Q: What surface does this minibinder cover on its target, an HTH cro/C1-type domain-containing protein from Alphaproteobacteria?

Target: MTDTSRKPAARAEAAEDLSTGSGAPLANERTLEQALGLQVRSLRRDLDLTVSDVASAAGISVGMLSKIENGLISPSLATLQSIATVLNVPISTLFSSFEEKRDCSFVPAGQGVHIERRGTKVGHQYELLGHALGGEVAVEPYLITLSEEAVPYTGFRHAGVEFIHMLTGEVVYRHGDRAYHLRPGDSLLFDSAATHGPEELVVRPMTYLSIIIYPREPER

Starting binder: HKVDANGDGKITKEEMYNYILRNQPIAERYYGPEEGKETAEDFIEQFDVQLEEAKKSKDPEKATREFMDEFADMLEEIFGQMEARVAAAESQ

Co-folded model of the target and the binder:
Amino acid sequence: MTDTSRKPAARAEAAEDLSTGSGAPLANERTLEQALGLQVRSLRRDLDLTVSDVASAAGISVGMLSKIENGLISPSLATLQSIATVLNVPISTLFSSFEEKRDCSFVPAGQGVHIERRGTKVGHQYELLGHALGGEVAVEPYLITLSEEAVPYTGFRHAGVEFIHMLTGEVVYRHGDRAYHLRPGDSLLFDSAATHGPEELVVRPMTYLSIIIYPREPER
Amino acid sequence: HKVDANGDGKITKEEMYNYILRNQPIAERYYGPEEGKETAEDFIEQFDVQLEEAKKSKDPEKATREFMDEFADMLEEIFGQMEARVAAAESQ
């Protein structure tokens, strides 16, 4: 497990978008403990079991189970396994409602999260057009704006593939040993492990879509 | 206990129900309206079941008194923690 820290720079700069707000639950955004507790209650009630029935069979107190069901404590894995056994489900089922959210991301025009990518300077703006979805593949859609003050940068390198679609302006875009002149409507799809980036800013300002696609690392 | 509204050291069934229902809005702010209502309903159901179990014990009067105190302690702790977390969230 030695070197998982070297993920693509865009993923590293988006890490703040994955941080949950510490502390406060909102009605629409539950903590993991709240979601877990509601799921335990739902499964228990589906079986027509009391809190006392489950607590006794799982070898925990009624008070502890009540706190778990109300999201007030983070139980040990051993405790969760005991509860799952009593409820006759795999332990992963206790987390299923938390994992189902965010299968669609809607971002109104101009409301994307602005992100600074490693190695970029004033005049390079990245607007994230959707937040992370679950699954085996990560997709990061950006609107990139290079202003009148922007300077070239060809040092991008990250795992996966990248799709670029030119909207306004013109750029000579480098990928490895080749460079491509992109005009509005032109597209480039490339292996992002090679170095790449805007090499010559032909017509400024410019905008283009950049969609970065890479396999998600398995969680342990 | 806050459940013991008249402070005489005896918790009635009505006082327990009233305490749960009085605190339902806190659970609704903690979880959202539907799940908070379900939380209060579930507490009432668990109270009813365990009270009937206490009444069937070898010493019903003692068991009921001990159950009332223990259940009230639990509710006060749970609703108190919910309220504190809601207050912290709203001050952010």
């Amino acid at each position: 497990m030695t070197d998982t820290s070297r993920k693509p720079a865009a993923r590293a700069e988006a890490a703040e978008d994955l941080s949950t707000g510490s502390g406060a639950p909102l009605a629409n955004e539950r903590t993991l403990e709240q979601a877990l507790g509601l799921q335990v209650r739902s499964l228990r009630r589906d079986l027509d079991l009391t809190v006392s029935d489950v607590a006794s069979a799982a070898g925990i107190s009624v008070g502890m189970l009540s706190k778990i069901e109300n999201g007030l404590i983070s139980p040990s894995l051993a405790t969760l396994q005991s509860i799952a056994t009593v409820l006759n489900v795999p332990i992963s089922t206790l987390f299923s409602s938390f994992e189902e959210k965010r299968d669609c991301s809607f971002v109104p025009a101009g409301q994307g999260v602005h992100i600074e990518r490693r190695g970029t300077k004033v005049g390079h703006q990245y607007e994230l057009l959707g937040h992370a979805l679950g699954g085996e593949v990560a997709v990061e859609p950006y609107l990139i704006t290079l202003s009148e003050e922007a300077v070239p940068y060809t040092g991008f390198r990250h795992a996966g593939v990248e799709f670029i679609h030119m909207l306004t302006g013109e750029v000579v875009y480098r990928h490895g040993d080749r460079a491509y002149h992109l005009r509005p409507g032109d597209s480039l799809l490339f292996d992002s492990a090679a170095t790449h980036g805007p090499e010559e800013l032909v017509v400024r300002p410019m905008t283009y879509l950049s969609i970065i696609i890479y396999p998600r690392e398995p969680e342990r | 206990h806050k459940v013991d509204a008249n402070g005489d050291g005896k918790i009635t069934k009505e006082e327990m129900y009233n305490y749960i229902l009085r605190n339902q809005p806190i659970a609704e702010r903690y979880y959202g309206p539907e799940e908070g209502k379900e939380t209060a309903e579930d507490f009432i159901e668990q109270f009813d079941v365990q009270l009937e179990e206490a009444k069937k014990s070898k010493d019903p009067e003692k068991a009921t008194r001990e159950f009332m105190d223990e259940f009230a302690d639990m509710l006060e702790e749970i609703f108190g923690q919910m309220e504190a977390r809601v207050a912290a969230a709203e001050s952010q």

A: It covers a mostly helical face rich in positive charge. The binder's second helix meets the target's Arg30, Arg41, Arg44 and Arg45 and reaches Thr50 and Val51. Its first helix lies against the target's Gln34 and Asn70, and its third runs from the target's Gly63 to Leu72. Every structure described here, like every gain, loss or lack of change, is computed rather than measured.

Q: What does Val49→Ile do in the binder's second helix?

A: It is predicted to be neutral. Both side chains rest against the target's Thr50, and the extra carbon finds no new partner. The starting design remains the current lead.

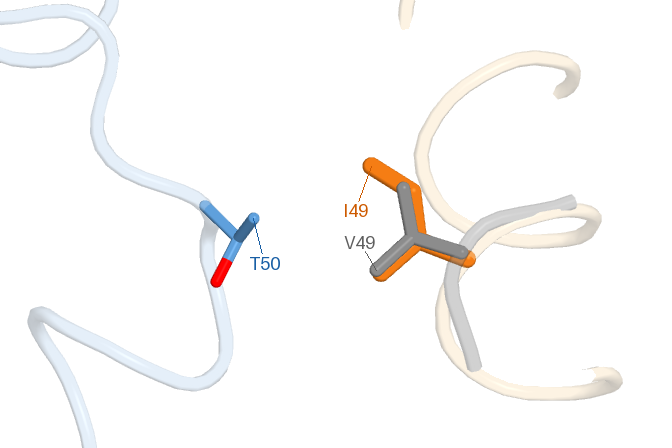
Val49→Ile beside target Thr50, with the old side chain gray, the new one orange and the target blue. Throughout, dashed lines are the polar contacts of just the one model drawn; only those that persist from model to model count as bonds in the text.

Q: And Tyr30→His in the first helix, with Phe43→Ile in the second?

A: That pair is predicted to be strongly deleterious, leaving no reliable placement on the target. Tyr30 had hydrogen-bonded to the backbone of the target's Asn70 and Gly71, while Phe43 only grazed Asn70. Phe43 may support the binder's own fold, but the two effects cannot be separated.

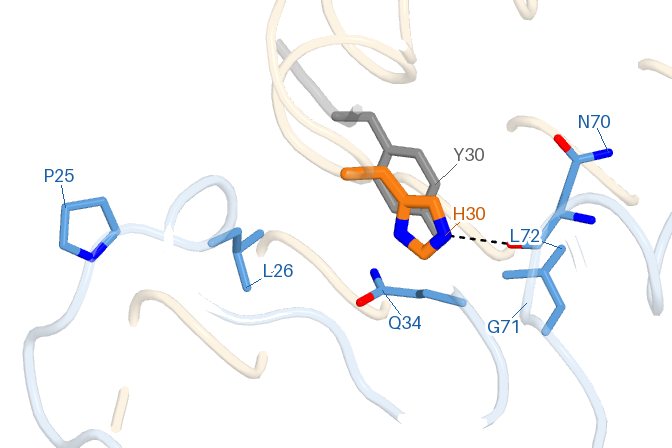
Tyr30→His near target Gln34, Asn70 and Gly71.

Q: What about Asp42→Arg and Glu45→Leu, both in the second helix?

A: This variant is also predicted to be strongly deleterious, with no dependable binding arrangement. Asp42 formed salt bridges with the target's Arg44 and Arg45, and Glu45 with Arg45. Removing both acids and adding a positive charge probably turns attraction into repulsion.

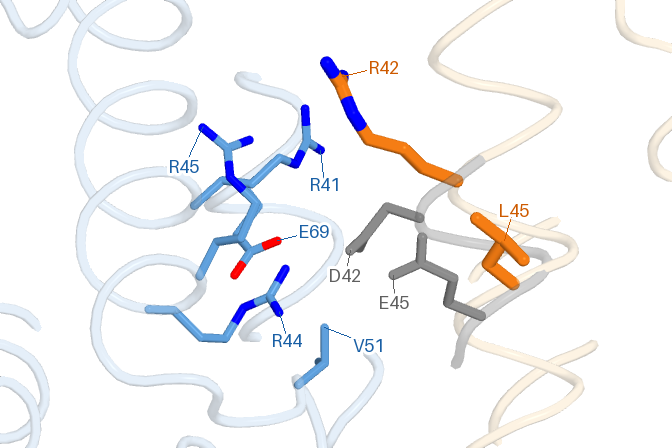
Asp42→Arg and Glu45→Leu facing target Arg41, Arg44 and Arg45.

Q: How do Arg85→Ser and Ala89→Thr fare in the third helix?

A: They are predicted to be neutral and are not kept. Serine gives up Arg85's hydrogen bonds to the backbone of the target's Gly71 and Leu72, so those appear dispensable. Binder position 89 has no lasting contact either way.

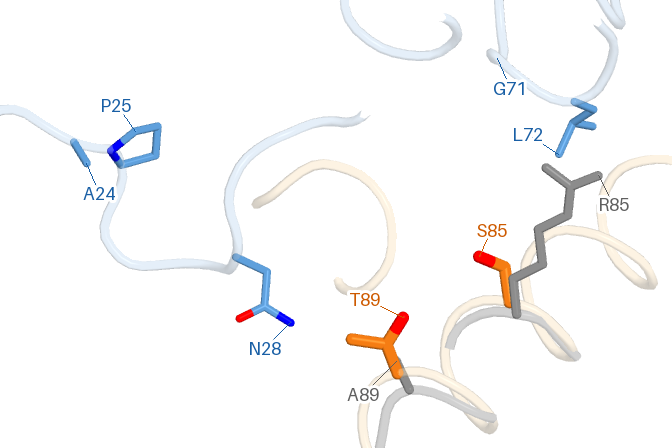
Arg85→Ser and Ala89→Thr near target Pro25, Gly71 and Leu72.

Q: What if Tyr30→Gln accompanies Arg85→Phe?

A: The combination is predicted to be deleterious, and its position on the target becomes uncertain. Both original side chains bonded to the backbone around the target's Gly71. Disturbing both may release that loop, although neither swap is tested alone.

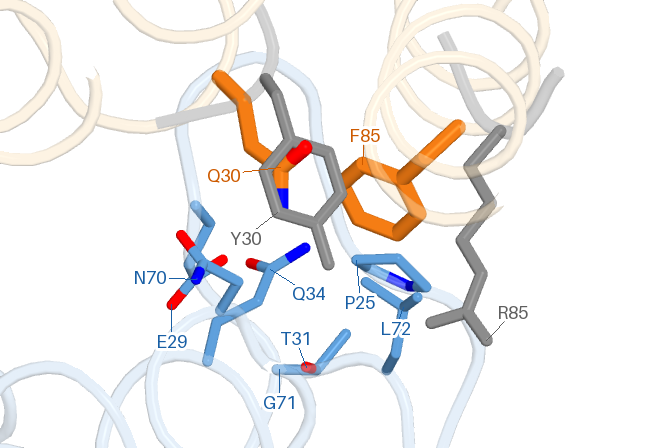
Tyr30→Gln and Arg85→Phe around target Gln34, Gly71 and Leu72.

Q: Back in the second helix, what of Phe43→Arg with Glu45→Arg?

A: The effect is predicted to be strongly deleterious, with no convincing complex. The acid that paired with the target's Arg45 is gone, and two new positive charges are probably unwelcome beside an arginine cluster.

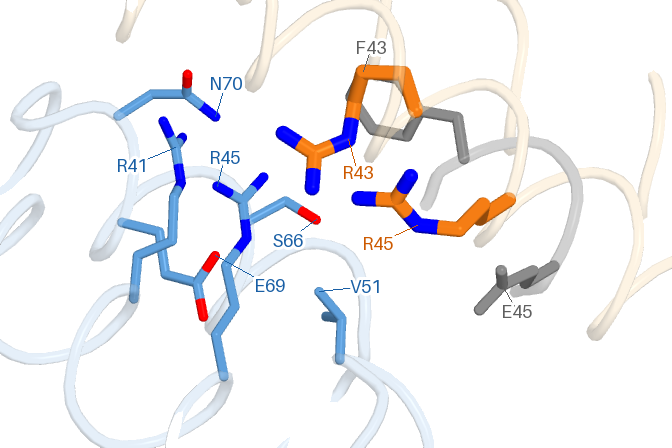
Phe43→Arg and Glu45→Arg near target Arg41, Arg45 and Asn70.

Q: And the smaller residues of Asp42→Gly and Glu45→Ser?

A: These too are predicted to be strongly deleterious, and the binder finds no clear placement. No positive charge is added here, which suggests that losing the salt bridges to the target's Arg44 and Arg45 is costly in itself. Glycine may also loosen the helix.

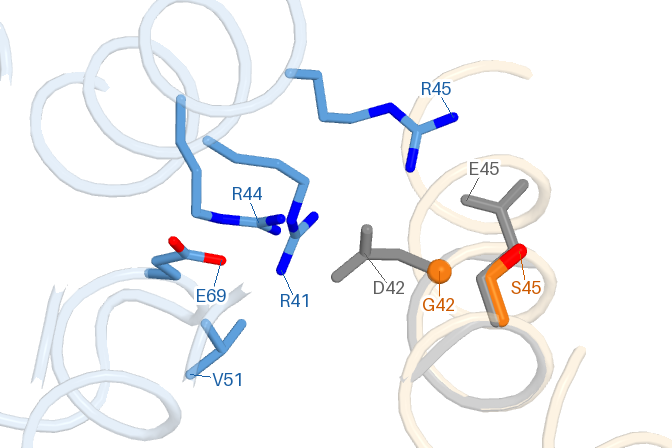
Asp42→Gly and Glu45→Ser overlaid on the current lead's pose, near target Arg44 and Arg45.

Q: What happens with Tyr30→Thr plus Thr39→Ala?

A: This pair is predicted to be neutral and is set aside. Tyr30's hydrogen bonds disappear, as does the one from Thr39, in the second helix, to the target's Arg41. New salt bridges may compensate, joining binder Glu41 to target Arg45 and binder Asp42 to target Arg41. Tyr30 is thus replaceable in at least this setting.

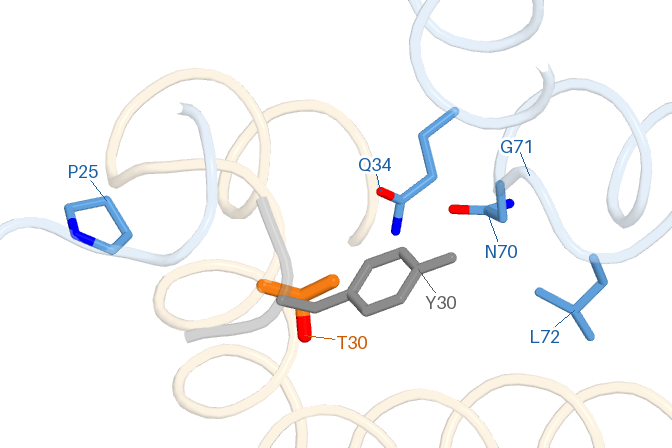
Tyr30→Thr beside target Gln34, Asn70 and Gly71.

Q: How about Thr39→Ser together with Val49→Ile?

A: The variant is predicted to be beneficial and becomes the current lead. Ser39 hydrogen-bonds to the target's Asn70, where threonine engaged Arg41, and Ile49 stays against the target's Thr50. Binder Tyr30 also settles against the target's Gly71 and Leu72, though it loses its bond to Asn70. Since Val49→Ile alone made no difference, serine is the likely contributor, perhaps because its unbranched side chain lets the hydroxyl turn more freely.

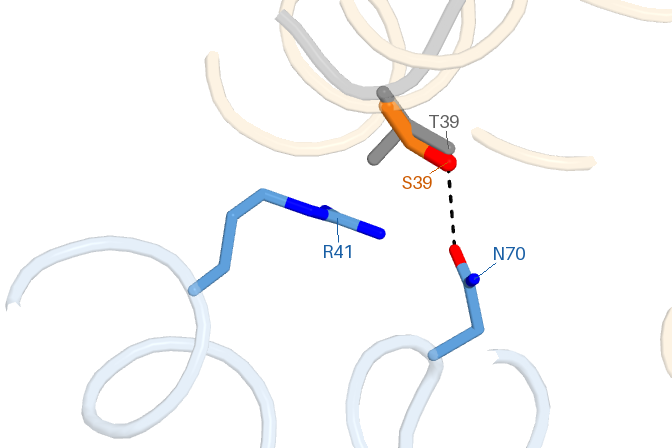
Thr39→Ser with target Arg41 and Asn70.

Q: From there, what do Tyr31→His and Gly32→Phe do where the first helix ends?

A: They are predicted to be strongly deleterious, with no trustworthy fit. Tyr31 lay against the target's Gln34, Leu38 and Asn70, while Gly32 had no stable contact. Histidine may be too polar for that patch, or the binder's loop may need glycine's flexibility.

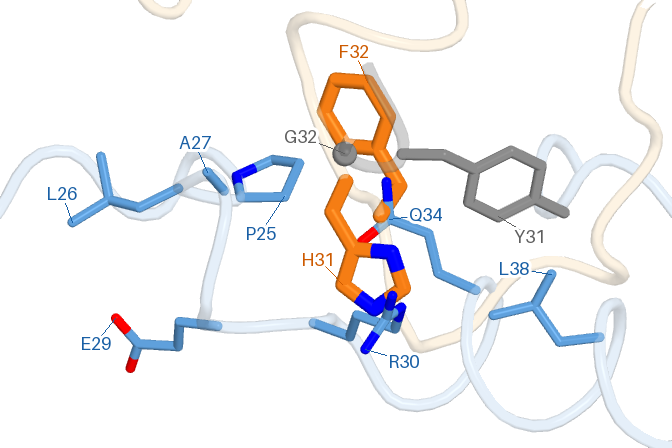
Tyr31→His and Gly32→Phe overlaid on the current lead's pose, near target Arg30, Gln34 and Leu38.

Q: What about Gln46→Glu in the second helix, with Ala89→Thr?

A: This pair is predicted to be strongly beneficial, and both swaps join the current lead. Gln46 touched the target's Thr50 and Val51 and bonded to the Val51 backbone. Glu46 bonds to the backbones of both Val51 and Ser52, and to the Ser52 side chain. A carboxylate suits the exposed amide groups at the start of a helix, which plausibly explains the gain. Thr89 makes no lasting contact, though neither swap is isolated.

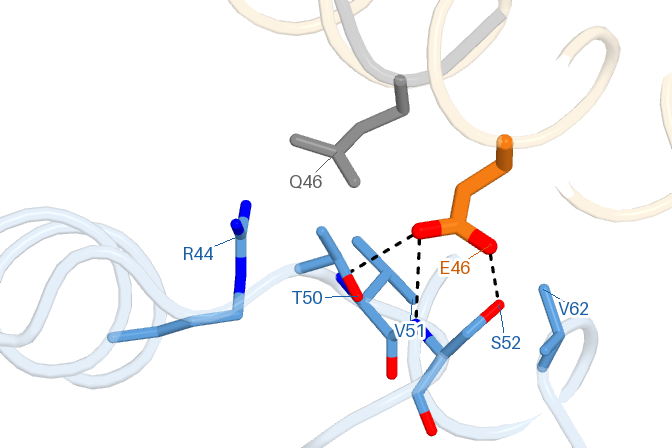
Gln46→Glu beside target Thr50, Val51 and Ser52.

Q: And Glu35→Arg with Glu46→Asp, along that same binder helix?

A: The result is predicted to be strongly deleterious, with no well-defined complex. Glu35 had a salt bridge to the target's Arg30, which arginine would probably repel. Aspartate keeps Glu46's charge but may be too short to reach the target's Val51 and Ser52.

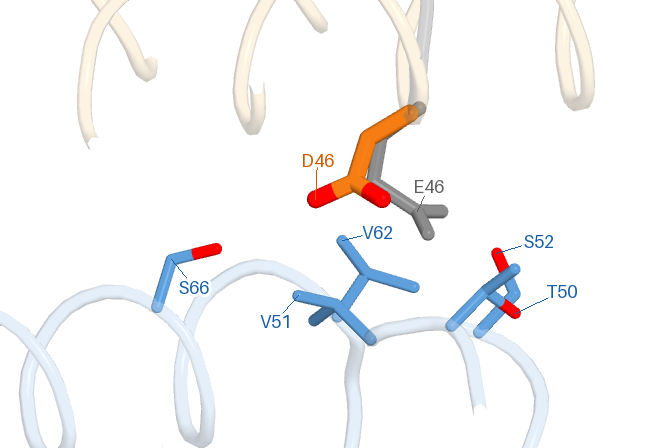
Glu46→Asp overlaid on the current lead's pose, near target Val51 and Ser52.

Q: What comes of Glu41→Asp and Glu46→Arg in the binder?

A: Together they are predicted to be strongly deleterious, again without a reliable placement. Shortening Glu41 may strain its salt bridge to the target's Arg45, and an arginine side chain cannot accept the hydrogen bonds offered by the target's Val51 and Ser52.

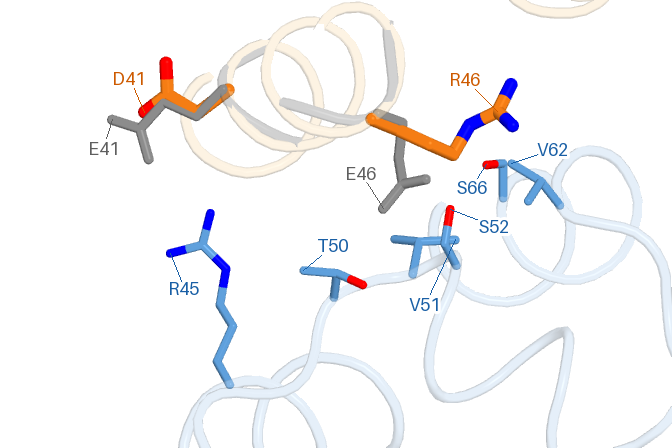
Glu46→Arg and Glu41→Asp overlaid on the current lead's pose, near target Arg45, Val51 and Ser52.

Q: What does Tyr31→Leu do by itself?

A: It is predicted to be beneficial and is carried into the current lead. Leucine keeps the backbone hydrogen bond to the target's Arg30 and still nestles against Gln34 and Asn70, while tyrosine's bonds to the target backbone at Gln34, Leu38 and Glu69 go. Those losses do not explain a gain, but a compact hydrophobic group may simply fit more easily.

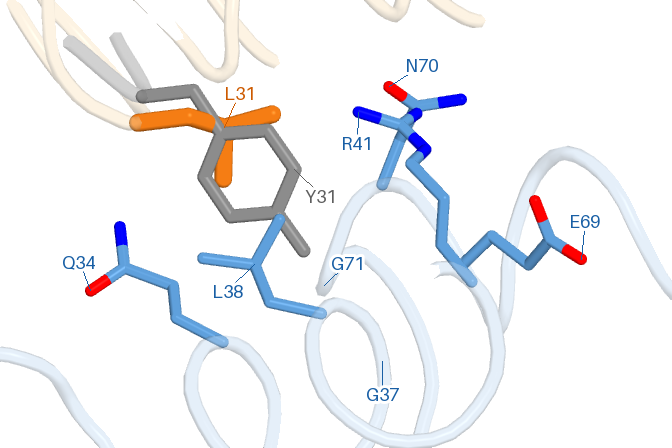
Tyr31→Leu among target Gln34, Leu38 and Asn70.

Q: How do Met74→Ile and Val86→Asn affect the third helix?

A: They are predicted to be neutral, so the current lead stands. Isoleucine covers the target's Gly63 as methionine did, and neither residue at binder position 86 steadily touches the target.

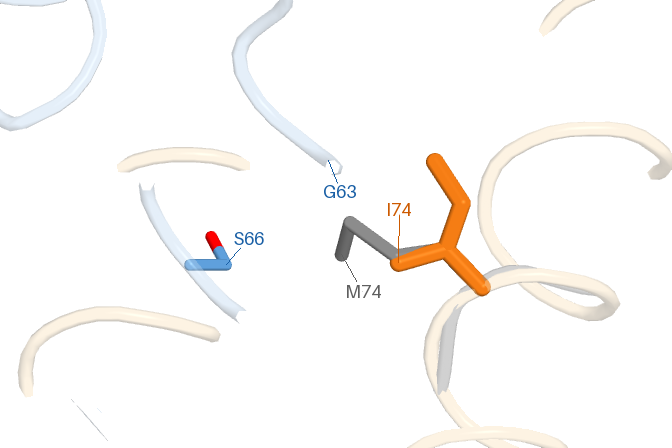
Met74→Ile near target Gly63 and Ser66.

Q: What about Tyr30→Arg with Glu38→Thr?

A: This variant is predicted to be deleterious. The new arginine keeps tyrosine's links to the target's Gln34 and Gly71 but loses contact with Leu72. In the second helix, Thr38 still touches the target's Arg41 and Arg45 but lacks Glu38's salt bridge to Arg41. Both swaps make the binder less negative, which probably suits this surface poorly.

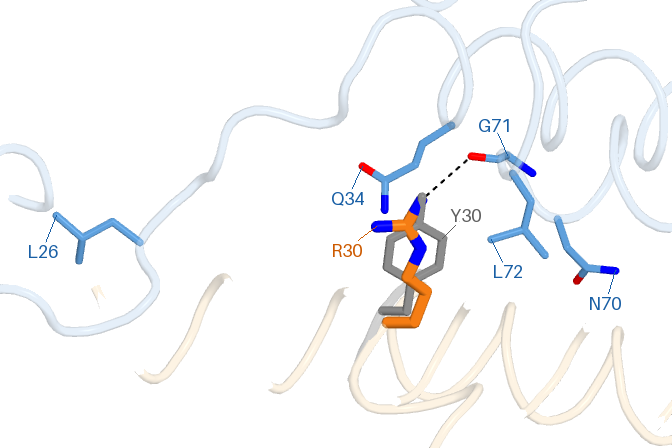
Tyr30→Arg near target Gln34, Gly71 and Leu72.

Q: And Glu45→Ile combined with Glu46→Arg?

A: These are predicted to be strongly deleterious. Binder Arg46 bonds to the target's Ser66, abandoning Val51 and Ser52, and binder Glu38 loses its salt bridge to the target's Arg41. Glu45 only brushed the target's Thr50 in the current lead, and Ile45 has no stable contact, so position 46 seems the likelier cause.

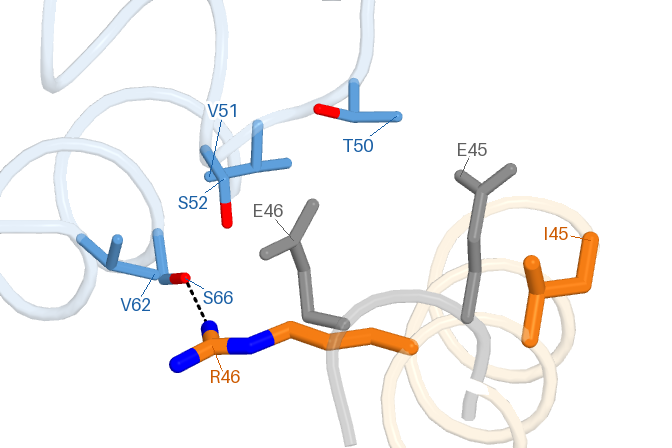
Glu46→Arg and Glu45→Ile near target Thr50, Ser52 and Ser66.

Q: What happens with Leu31→Arg and Glu46→Pro?

A: The pair is predicted to be strongly deleterious. Binder Arg31 bonds to the target's Asn70 but sits near the like charges of Arg41 and Arg45. Pro46 touches the target's Val62 instead of bonding to Val51 and Ser52, and may distort its own helix. Either swap could be responsible.

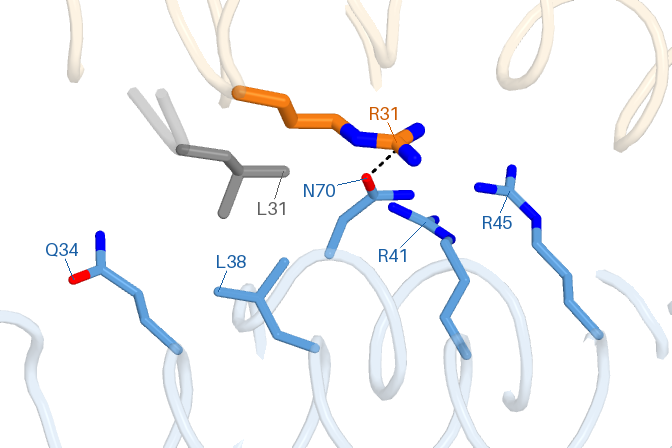
Leu31→Arg near target Arg41, Arg45 and Asn70.

Q: Which design comes out best overall?

A: The one carrying Tyr31→Leu, Thr39→Ser, Gln46→Glu, Val49→Ile and Ala89→Thr. Together these are predicted to be strongly beneficial relative to the start, and the interface is modelled with confidence.

Final binder: HKVDANGDGKITKEEMYNYILRNQPIAERYLGPEEGKESAEDFIEEFDIQLEEAKKSKDPEKATREFMDEFADMLEEIFGQMEARVAATESQ

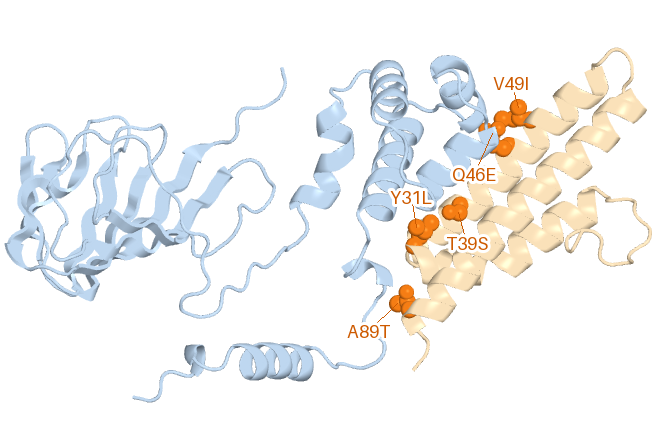
The final complex, with the target pale blue, the binder pale orange and side chains that differ from the start as orange spheres.

Q: So what does this target want from a binder?

A: The predictions favor an acidic second helix. The binder's Glu35, Glu38, Glu41 and Asp42 pair with the target's arginines, while Glu46 reaches the target's Val51 and Ser52. They also favor a small hydroxyl side chain at binder position 39 and a compact hydrophobic one at 31, both beside the target's Asn70. Binder Tyr30, Ile78 and Met82 cover the target's Leu72, and Glu77 pairs with its Lys67, though of these only Tyr30 is varied. Binder positions 49, 74, 85, 86 and 89 each tolerate at least one alternative.

The predictions disfavor adding arginine near the target's positive patch, removing the acids at binder positions 42 and 45 together, and replacing Glu46 with aspartate, arginine or proline. Changes to the binder's Gly32 and Phe43 also call for caution. All these warnings rest on paired swaps, so they are firmer as a pattern than for any single residue.